The target was 2-C-methyl-D-erythritol 2,4-cyclodiphosphate synthase from Alphaproteobacteria.

Target sequence: MDIRIGNGFDVHAFEEGNSVILGGVKIPHTFKLCGHSDADVVLHAITDAILGALAEGDIGTHFPPDDIKWKDASSDFFLKYAVKLAKNKNFQISNIDCTIICEKPKIKPYAQSIKTNIQNMMGLQDDRVSIKATTTETLGFTGREEGIAALATTILVTG

Starting minibinder sequence: SEEEKEAVLEEAREKMKKATKEFFDYMQKKYGGMTEEERDKIMEEMFEELFENQKKQIEKLFAQ

Backbone model:
């Protein structure tokens, strides 16, 4: 049994807007996340965790940021690419654990929706995705409500 | 084997500790806003929670 462990993180600052998109779920807020397309920090962190577990670098390795071909690609495209790459290498995704670091908006009311959406995108069962939220207790960038971060871990297995 | 499980758990612990450190080092370097003591406390709490969950998943795989 080959077991591989991957970790990824992403960070986006707030900018003018009226909602954030996390794990493909639109959450009302007085700002949106700055970035290309949907700026989905959760999906980016998970994608990099999977690619890391496969020893395939990160999103930028496969989708160079200076290549206009990928400029408008949605975050779920990158995630689905990483899932397909794992499958082509005969790995199954055993577990996804994602922590969203966010003062506001409050994430807990949406955690189940985020979990379900990610499960559907990835074709995973209920007990294989965990979505958690935490704060930095008013400290630092996320504590000053300047943006949102996500840290993801994954376990891949052959089989 | 118990020996294989222990090796995987040790690798997982090391990778998780490194990943949480890299995350918080990046956040502090780019944005600041925490003392070293504040950062270390939050980082350790996050590491412990994440590794405990990962350990459970690894142990489940070896129990099959």
């Amino acid at each position: 049994m080959d077991i591989r462990i991957g970790n990824g993180f992403d960070v986006h600052a707030f900018e003018e807007g009226n909602s954030v998109i996390l794990g493909g779920v639109k959450i009302p807020h007085t700002f949106k996340l700055c970035g290309h397309s949907d700026a989905d920090v959760v999906l980016h962190a998970i994608t990099d965790a999977i690619l890391g577990a496969l020893a395939e670098g990160d999103i930028g390795t496969h989708f160079p940021p200076d290549d206009i071909k990928w400029k408008d690609a949605s975050s779920d495209f990158f995630l689905k690419y990483a899932v397909k790459l794992a499958k082509n290498k005969n790995f199954q995704i055993s577990n996804i654990d994602c922590t969203i670091i966010c003062e506001k908006p409050k994430i807990k009311p949406y955690a189940q929706s985020i979990k379900t959406n990610i499960q559907n995108m990835m074709g995973l069962q209920d007990d294989r995705v965990s979505i958690k939220a935490t704060t930095t207790e008013t400290l630092g960038f996320t504590g000053r409500e300047e943006g949102i971060a996500a840290l993801a871990t994954t376990i891949l297995v052959t089989g | 084997s118990e020996e294989e499980k222990e090796a995987v758990l040790e690798e997982a612990r090391e990778k998780m500790k490194k990943a949480t450190k890299e995350f918080f080092d990046y956040m502090q370097k780019k944005y600041g806003g925490m003392t070293e003591e504040e950062r270390d406390k939050i980082m350790e709490e996050m590491f412990e929670e994440l590794f405990e969950n990962q350990k459970k998943q690894i142990e489940k795989l070896f129990a099959q």

All structures and binding outcomes here were computed, and none was tested by experiment.

## Mutant 1

In the starting binder, A12 grazed target I5 and Q57 rested against target N95. With A12->K + Q57->M, it was predicted to bind far worse. The mutant could not be placed reliably on the target, so no contacts explained the drop.

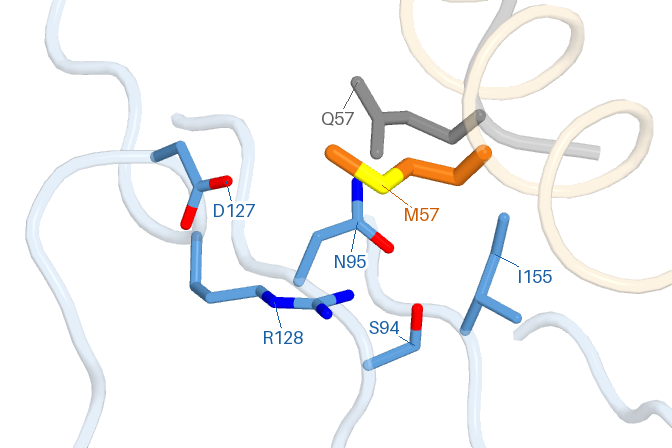
Q57->M near target N95, R128 and I155, with the old side chain gray, the new one orange and target residues blue. The close-ups each come from a single predicted structure, whose polar contacts are dashed; the text goes by what most predictions agree on, which may be fewer bonds.

## Mutant 2

L50->F enlarged a side chain that lay against target L151. Predicted binding was essentially unchanged. The ring also reached target D97 and T153, but extra contact here apparently offered no net benefit.

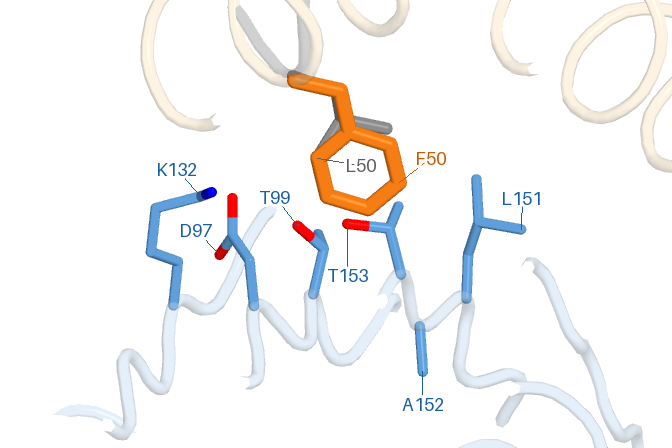
L50->F among target D97, L151 and T153.

## Mutant 3

G33->Q + E38->I + Q54->F replaced a loop glycine hydrogen-bonded to the backbone of target G140, and second-helix residues touching target L139 and I155. The mutant came out behind in the prediction. F54 added target I5, but the loop bond disappeared and binder L61 left target I3 and V157. Either loss may have mattered.

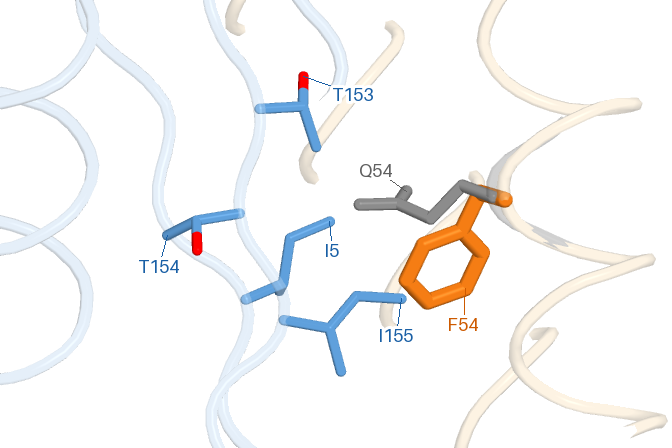
Q54->F near target I5 and I155.

## Mutant 4

Before K15->V + M16->D + M34->F, K15 brushed target I5 and N7, M16 met target T153, and M34 covered target T136, L139 and G140. The prediction stayed about level, leaving the starting design as the baseline. V15 sat against target I5, D16 hydrogen-bonded to target N7, and F34 kept methionine's partners, suggesting tolerated or offsetting changes.

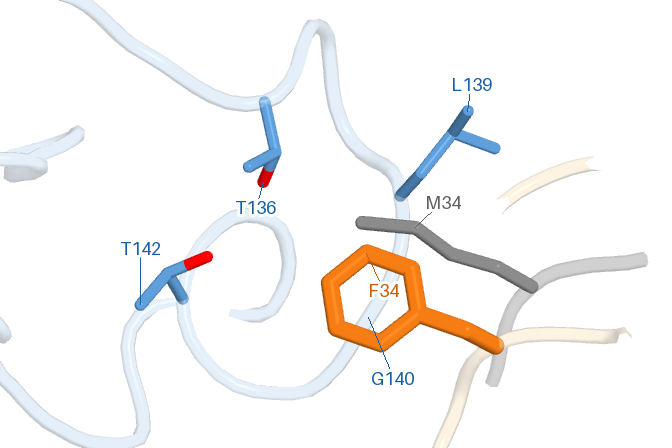
M34->F beside target T136, L139 and G140.

## Mutant 5

I42->H + L50->T put polar residues where I42 had touched target T136 and L50 target L151. This mutant was predicted to bind better and became the baseline. H42 added target E137, while T50 only skimmed target D97, T99, K132 and T153. Polar side chains plausibly suited these polar neighbours, though neither substitution was tested alone.

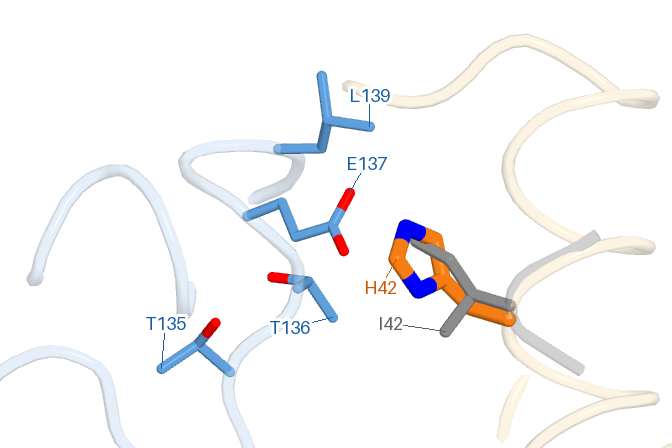
I42->H beside target T136 and E137.

## Mutant 6

M16->I + M46->L + Q57->E altered M16 at target T153, M46 at target T99, I101 and L151, and Q57 at target N95. The trio came out ahead in the prediction and was carried forward. I16 made only light contact, L46 lost target I101, E57 stayed on target N95, and binder K15 settled against target I5. These shifts did not clearly explain the gain.

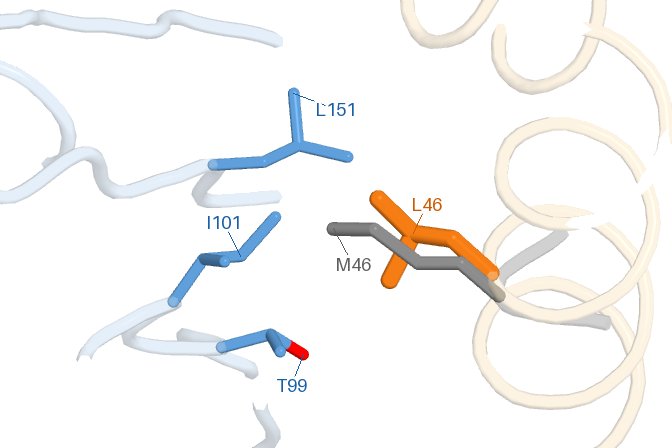
M46->L near target T99, I101 and L151.

## Mutant 7

Next came I16->Y + M34->F + E57->V. I16 had grazed target N7 and T153, M34 had lain on the target loop around L139, and E57 had met target N95. Predicted binding was worse. Y16 lay against target L151 and T153, and V57 added target I155, but binder T50 lost target T153 and binder Q54 lost its hydrogen bond to target N95. The bulky tyrosine may have crowded its neighbours.

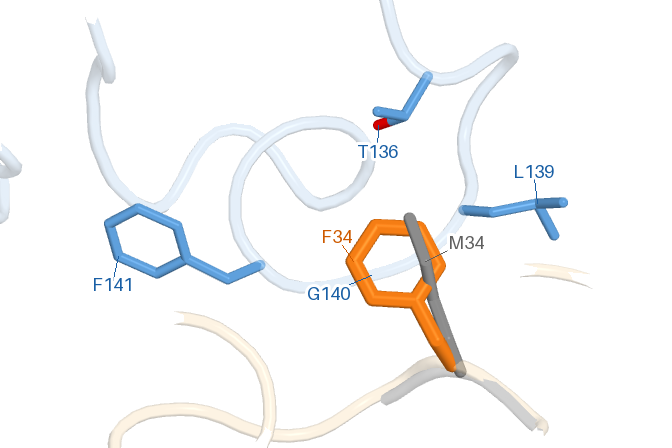
M34->F near target T136, L139, G140 and F141.

## Mutant 8

F23->V + G33->W + E49->D changed a ring nestled among target F9, I101 and A149 to L151, the glycine bonded to target G140, and a glutamate touching target K132. The mutant fell behind in the prediction. D49 formed a salt bridge with target K132, but V23 retained only target F9, and W33 lost the backbone bond. Glycine's backbone freedom may have been needed to shape that loop.

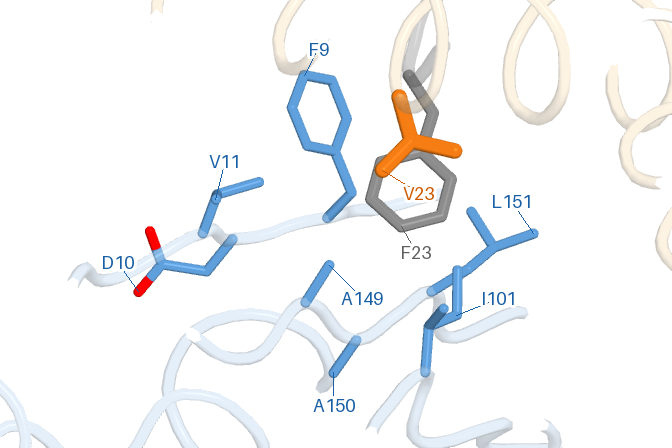
F23->V among target F9, I101, A149 and L151.

## Mutant 9

F23->L alone replaced the same ring in the hydrophobic patch around target F9 and I101. It was predicted to bind better and joined the baseline. Like valine, leucine kept only target F9, so that loss of contacts need not have caused the previous result. Binder E22 gained target F9, binder F24 gained target I101, and binder K15 bonded to the backbone of target I5, suggesting that the first helix seated better.

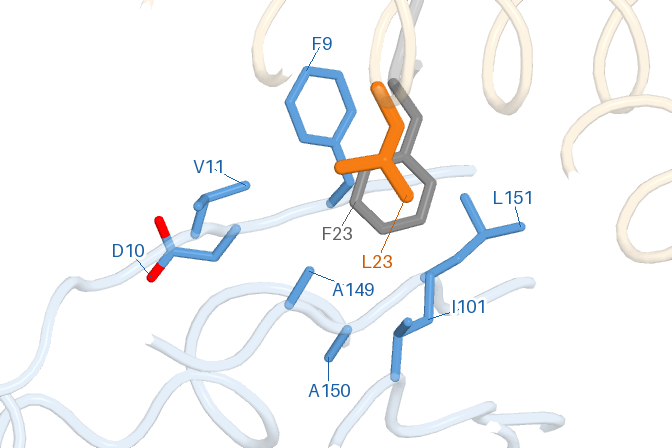
F23->L among target F9, I101, A149 and L151.

## Mutant 10

K41->R exchanged the lysine in a salt bridge with target E137. The prediction hardly moved, and lysine stayed. Arginine made the same bridge, so either positive group seemed adequate.

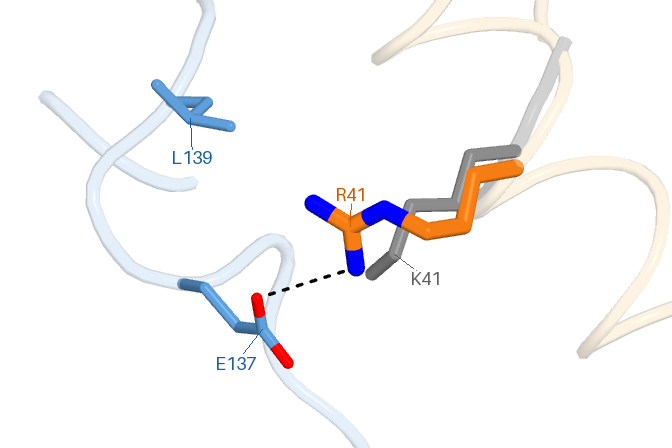
K41->R beside target E137 and L139.

## Mutant 11

A19->Q + L23->W + T50->K enlarged residues touching target N7, F9 and T153, respectively. This mutant came out far behind in the prediction. Q19 hydrogen-bonded to target G8, A152 and T153, W23 spread over the hydrophobic patch, and K50 paired with target D97. However, binder E22 and F24 lost their packing, as though the added bulk had propped the helix away.

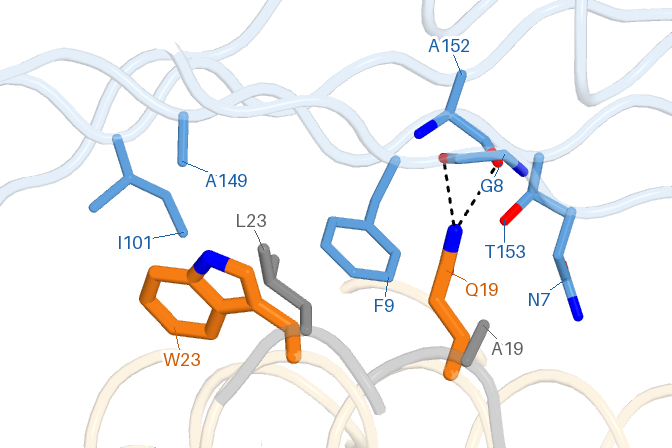
L23->W + A19->Q near target N7, F9, I101 and T153.

## Mutant 12

N53->L + E57->A + F62->V affected light contacts with target D97 and K132 at position 53, and firmer ones with target N95 and I3 at the other sites. Predicted binding was about the same, and the baseline stood. L53 pressed against target D97 while A57 and V62 loosened, possibly cancelling out.

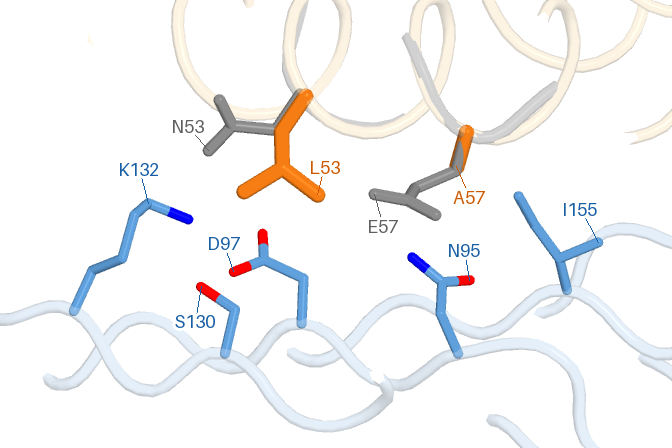
N53->L + E57->A near target N95, D97, K132 and I155.

## Mutant 13

In V8->G + A19->I + I58->L + L61->F, the outgoing residues touched target I3, N7, I155, and I3 with V157, in that order. The mutant was predicted to bind far worse. G8 lost contact, I19 extended to target F9 and L151, and F61 added target M1. Binder E22 again left target F9, hinting at crowding by position 19, although glycine could also have destabilized the first helix.

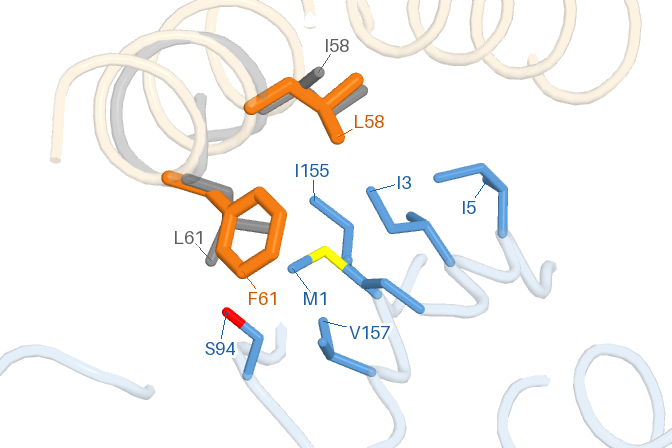
L61->F + I58->L near target M1, I3, I155 and V157.

## Mutant 14

S1->G + M34->F + E45->K + N53->V changed S1 and E45, which lacked stable contacts, M34 on the target loop, and N53 near target D97. The combination came out ahead in the prediction and became the baseline. V53 leaned on target D97, K45 brushed target T134, and new backbone bonds reached target F141 and T153 from binder G32 and Q54. Lysine may have suited the nearby acidic target E137. F34 had also appeared in level and losing mutants, so its contribution was unclear.

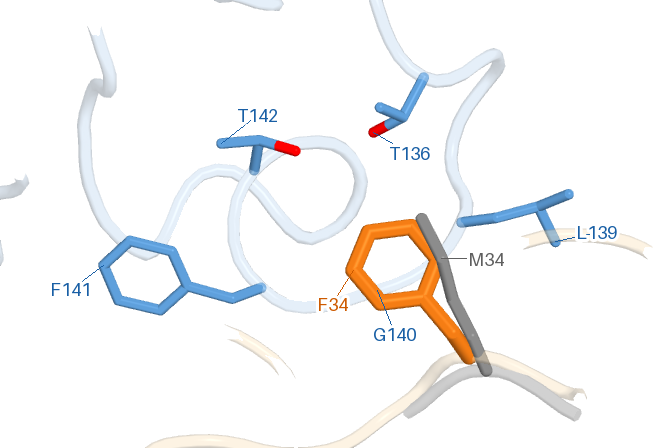
M34->F beside target T136, L139, G140 and F141.

## Mutant 15

F24->L + H42->N + K45->H + E57->N followed. F24 had touched target I101 and T136, H42 had bonded to the backbone of target T136, K45 had grazed target T134, and E57 had engaged target S94 and R128. The mutant was predicted to bind worse. L24 lost contact, N42 lost the backbone bond, and N57 bonded to target N95 but gave up the salt bridge to R128. The shorter side chains probably lacked reach.

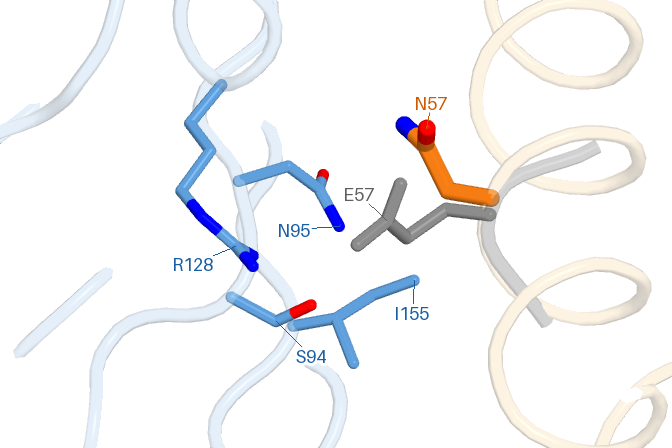
E57->N among target S94, N95, R128 and I155.

## Mutant 16

E49->S shortened a residue in glancing contact with target K132. It finished level in the prediction and was not kept. Serine hydrogen-bonded to that lysine through both side chain and backbone, perhaps merely replacing bonds to water.

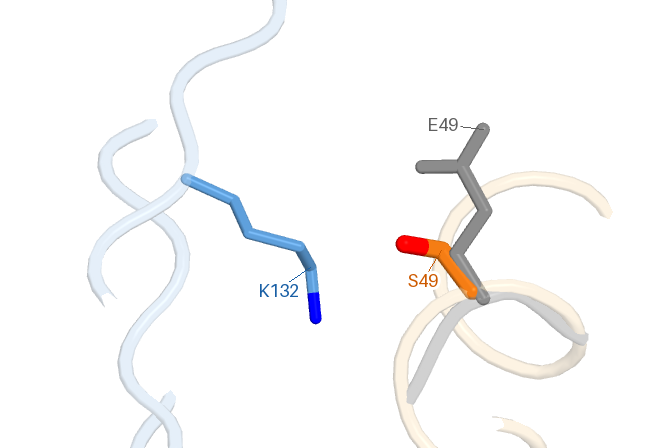
E49->S beside target K132.

## Mutant 17

K29->E + K41->R + E49->S involved a lysine with no lasting target contact, the partner of target E137, and the glutamate near target K132. Neither predicted binding nor the baseline shifted appreciably. R41 and S49 behaved as they had singly, and E29 stayed unengaged. Binder K45 gained a salt bridge to target E137, possibly offset by binder E22 leaving target F9.

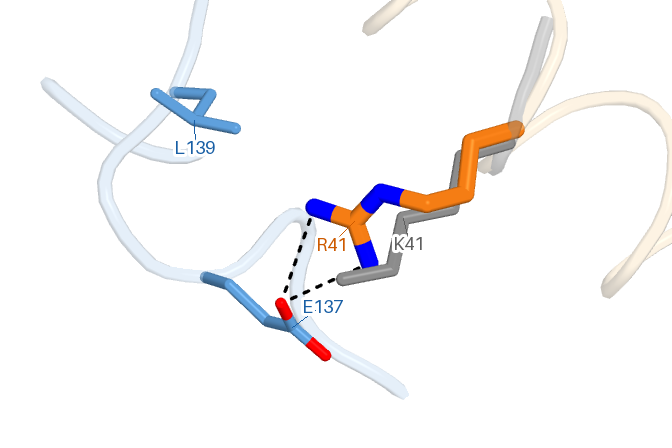
K41->R near target E137 and L139.

## Mutant 18

K15->Y + G33->T + H42->T replaced residues hydrogen-bonded to the target backbone at I5, G140 and T136, respectively. The mutant came out behind in the prediction. Each replacement still touched its partner but lacked the bond, and binder E11, E22 and F24 lost packing contacts. Simple contact apparently could not make up for those bonds.

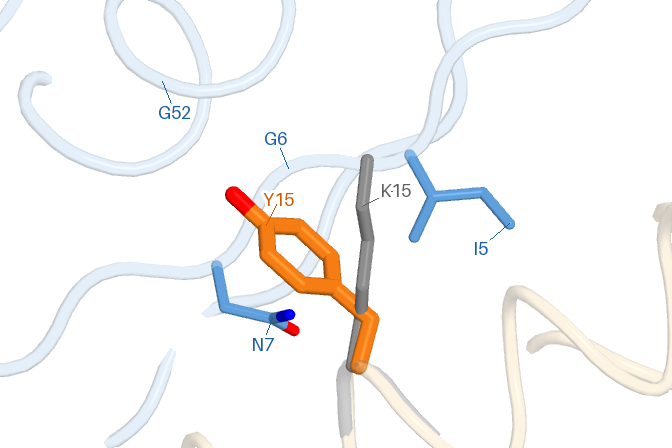
K15->Y beside target I5, G6 and N7.

## What the predictions favored

Mutant 14 was the best design and was predicted to bind far better than the start. It carried S1->G + M16->I + F23->L + M34->F + I42->H + E45->K + M46->L + L50->T + N53->V + Q57->E.

Final sequence: GEEEKEAVLEEAREKIKKATKELFDYMQKKYGGFTEEERDKHMEKLFEETFEVQKKEIEKLFAQ

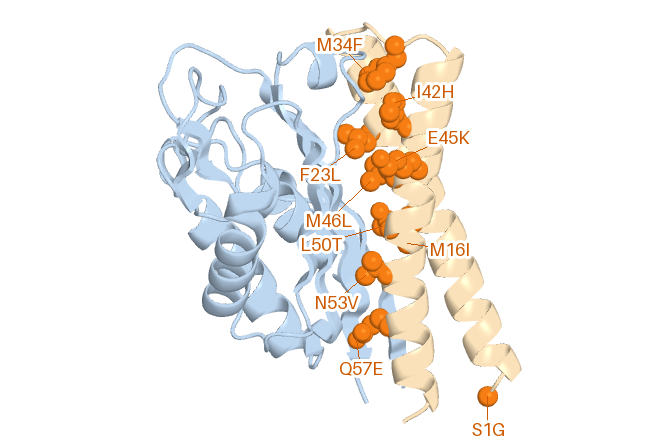
The final complex, with the target pale blue, the binder pale orange and side chains that differ from the start as orange spheres.

Against the target's strands, the predictions favored modest side chains at the binder's centre: A19 on target N7, L23 on target F9, L46 on target T99 and L151, and T50 on target T153. Only L23 was isolated as a gain. Around them, the favored design placed aromatic F24 on target I101, hydrophobic I58, L61 and F62 on target I155, V157 and I3, and hydrogen-bonding K15 and Q54 at target I5 and T153. Acidic E57 paired with target R128, although alanine was tolerated there in an earlier combination.

At the target's loop, the predictions favored binder G33 and H42 for backbone bonds to target G140 and T136, a large hydrophobic residue at binder position 34, and a positive charge at 41 facing target E137.

Every mutant that enlarged binder A19 or replaced G33 or H42 was predicted to bind worse, though each carried other substitutions too. The predictions therefore argued against adding central bulk or giving up backbone hydrogen bonds, even in exchange for new contacts.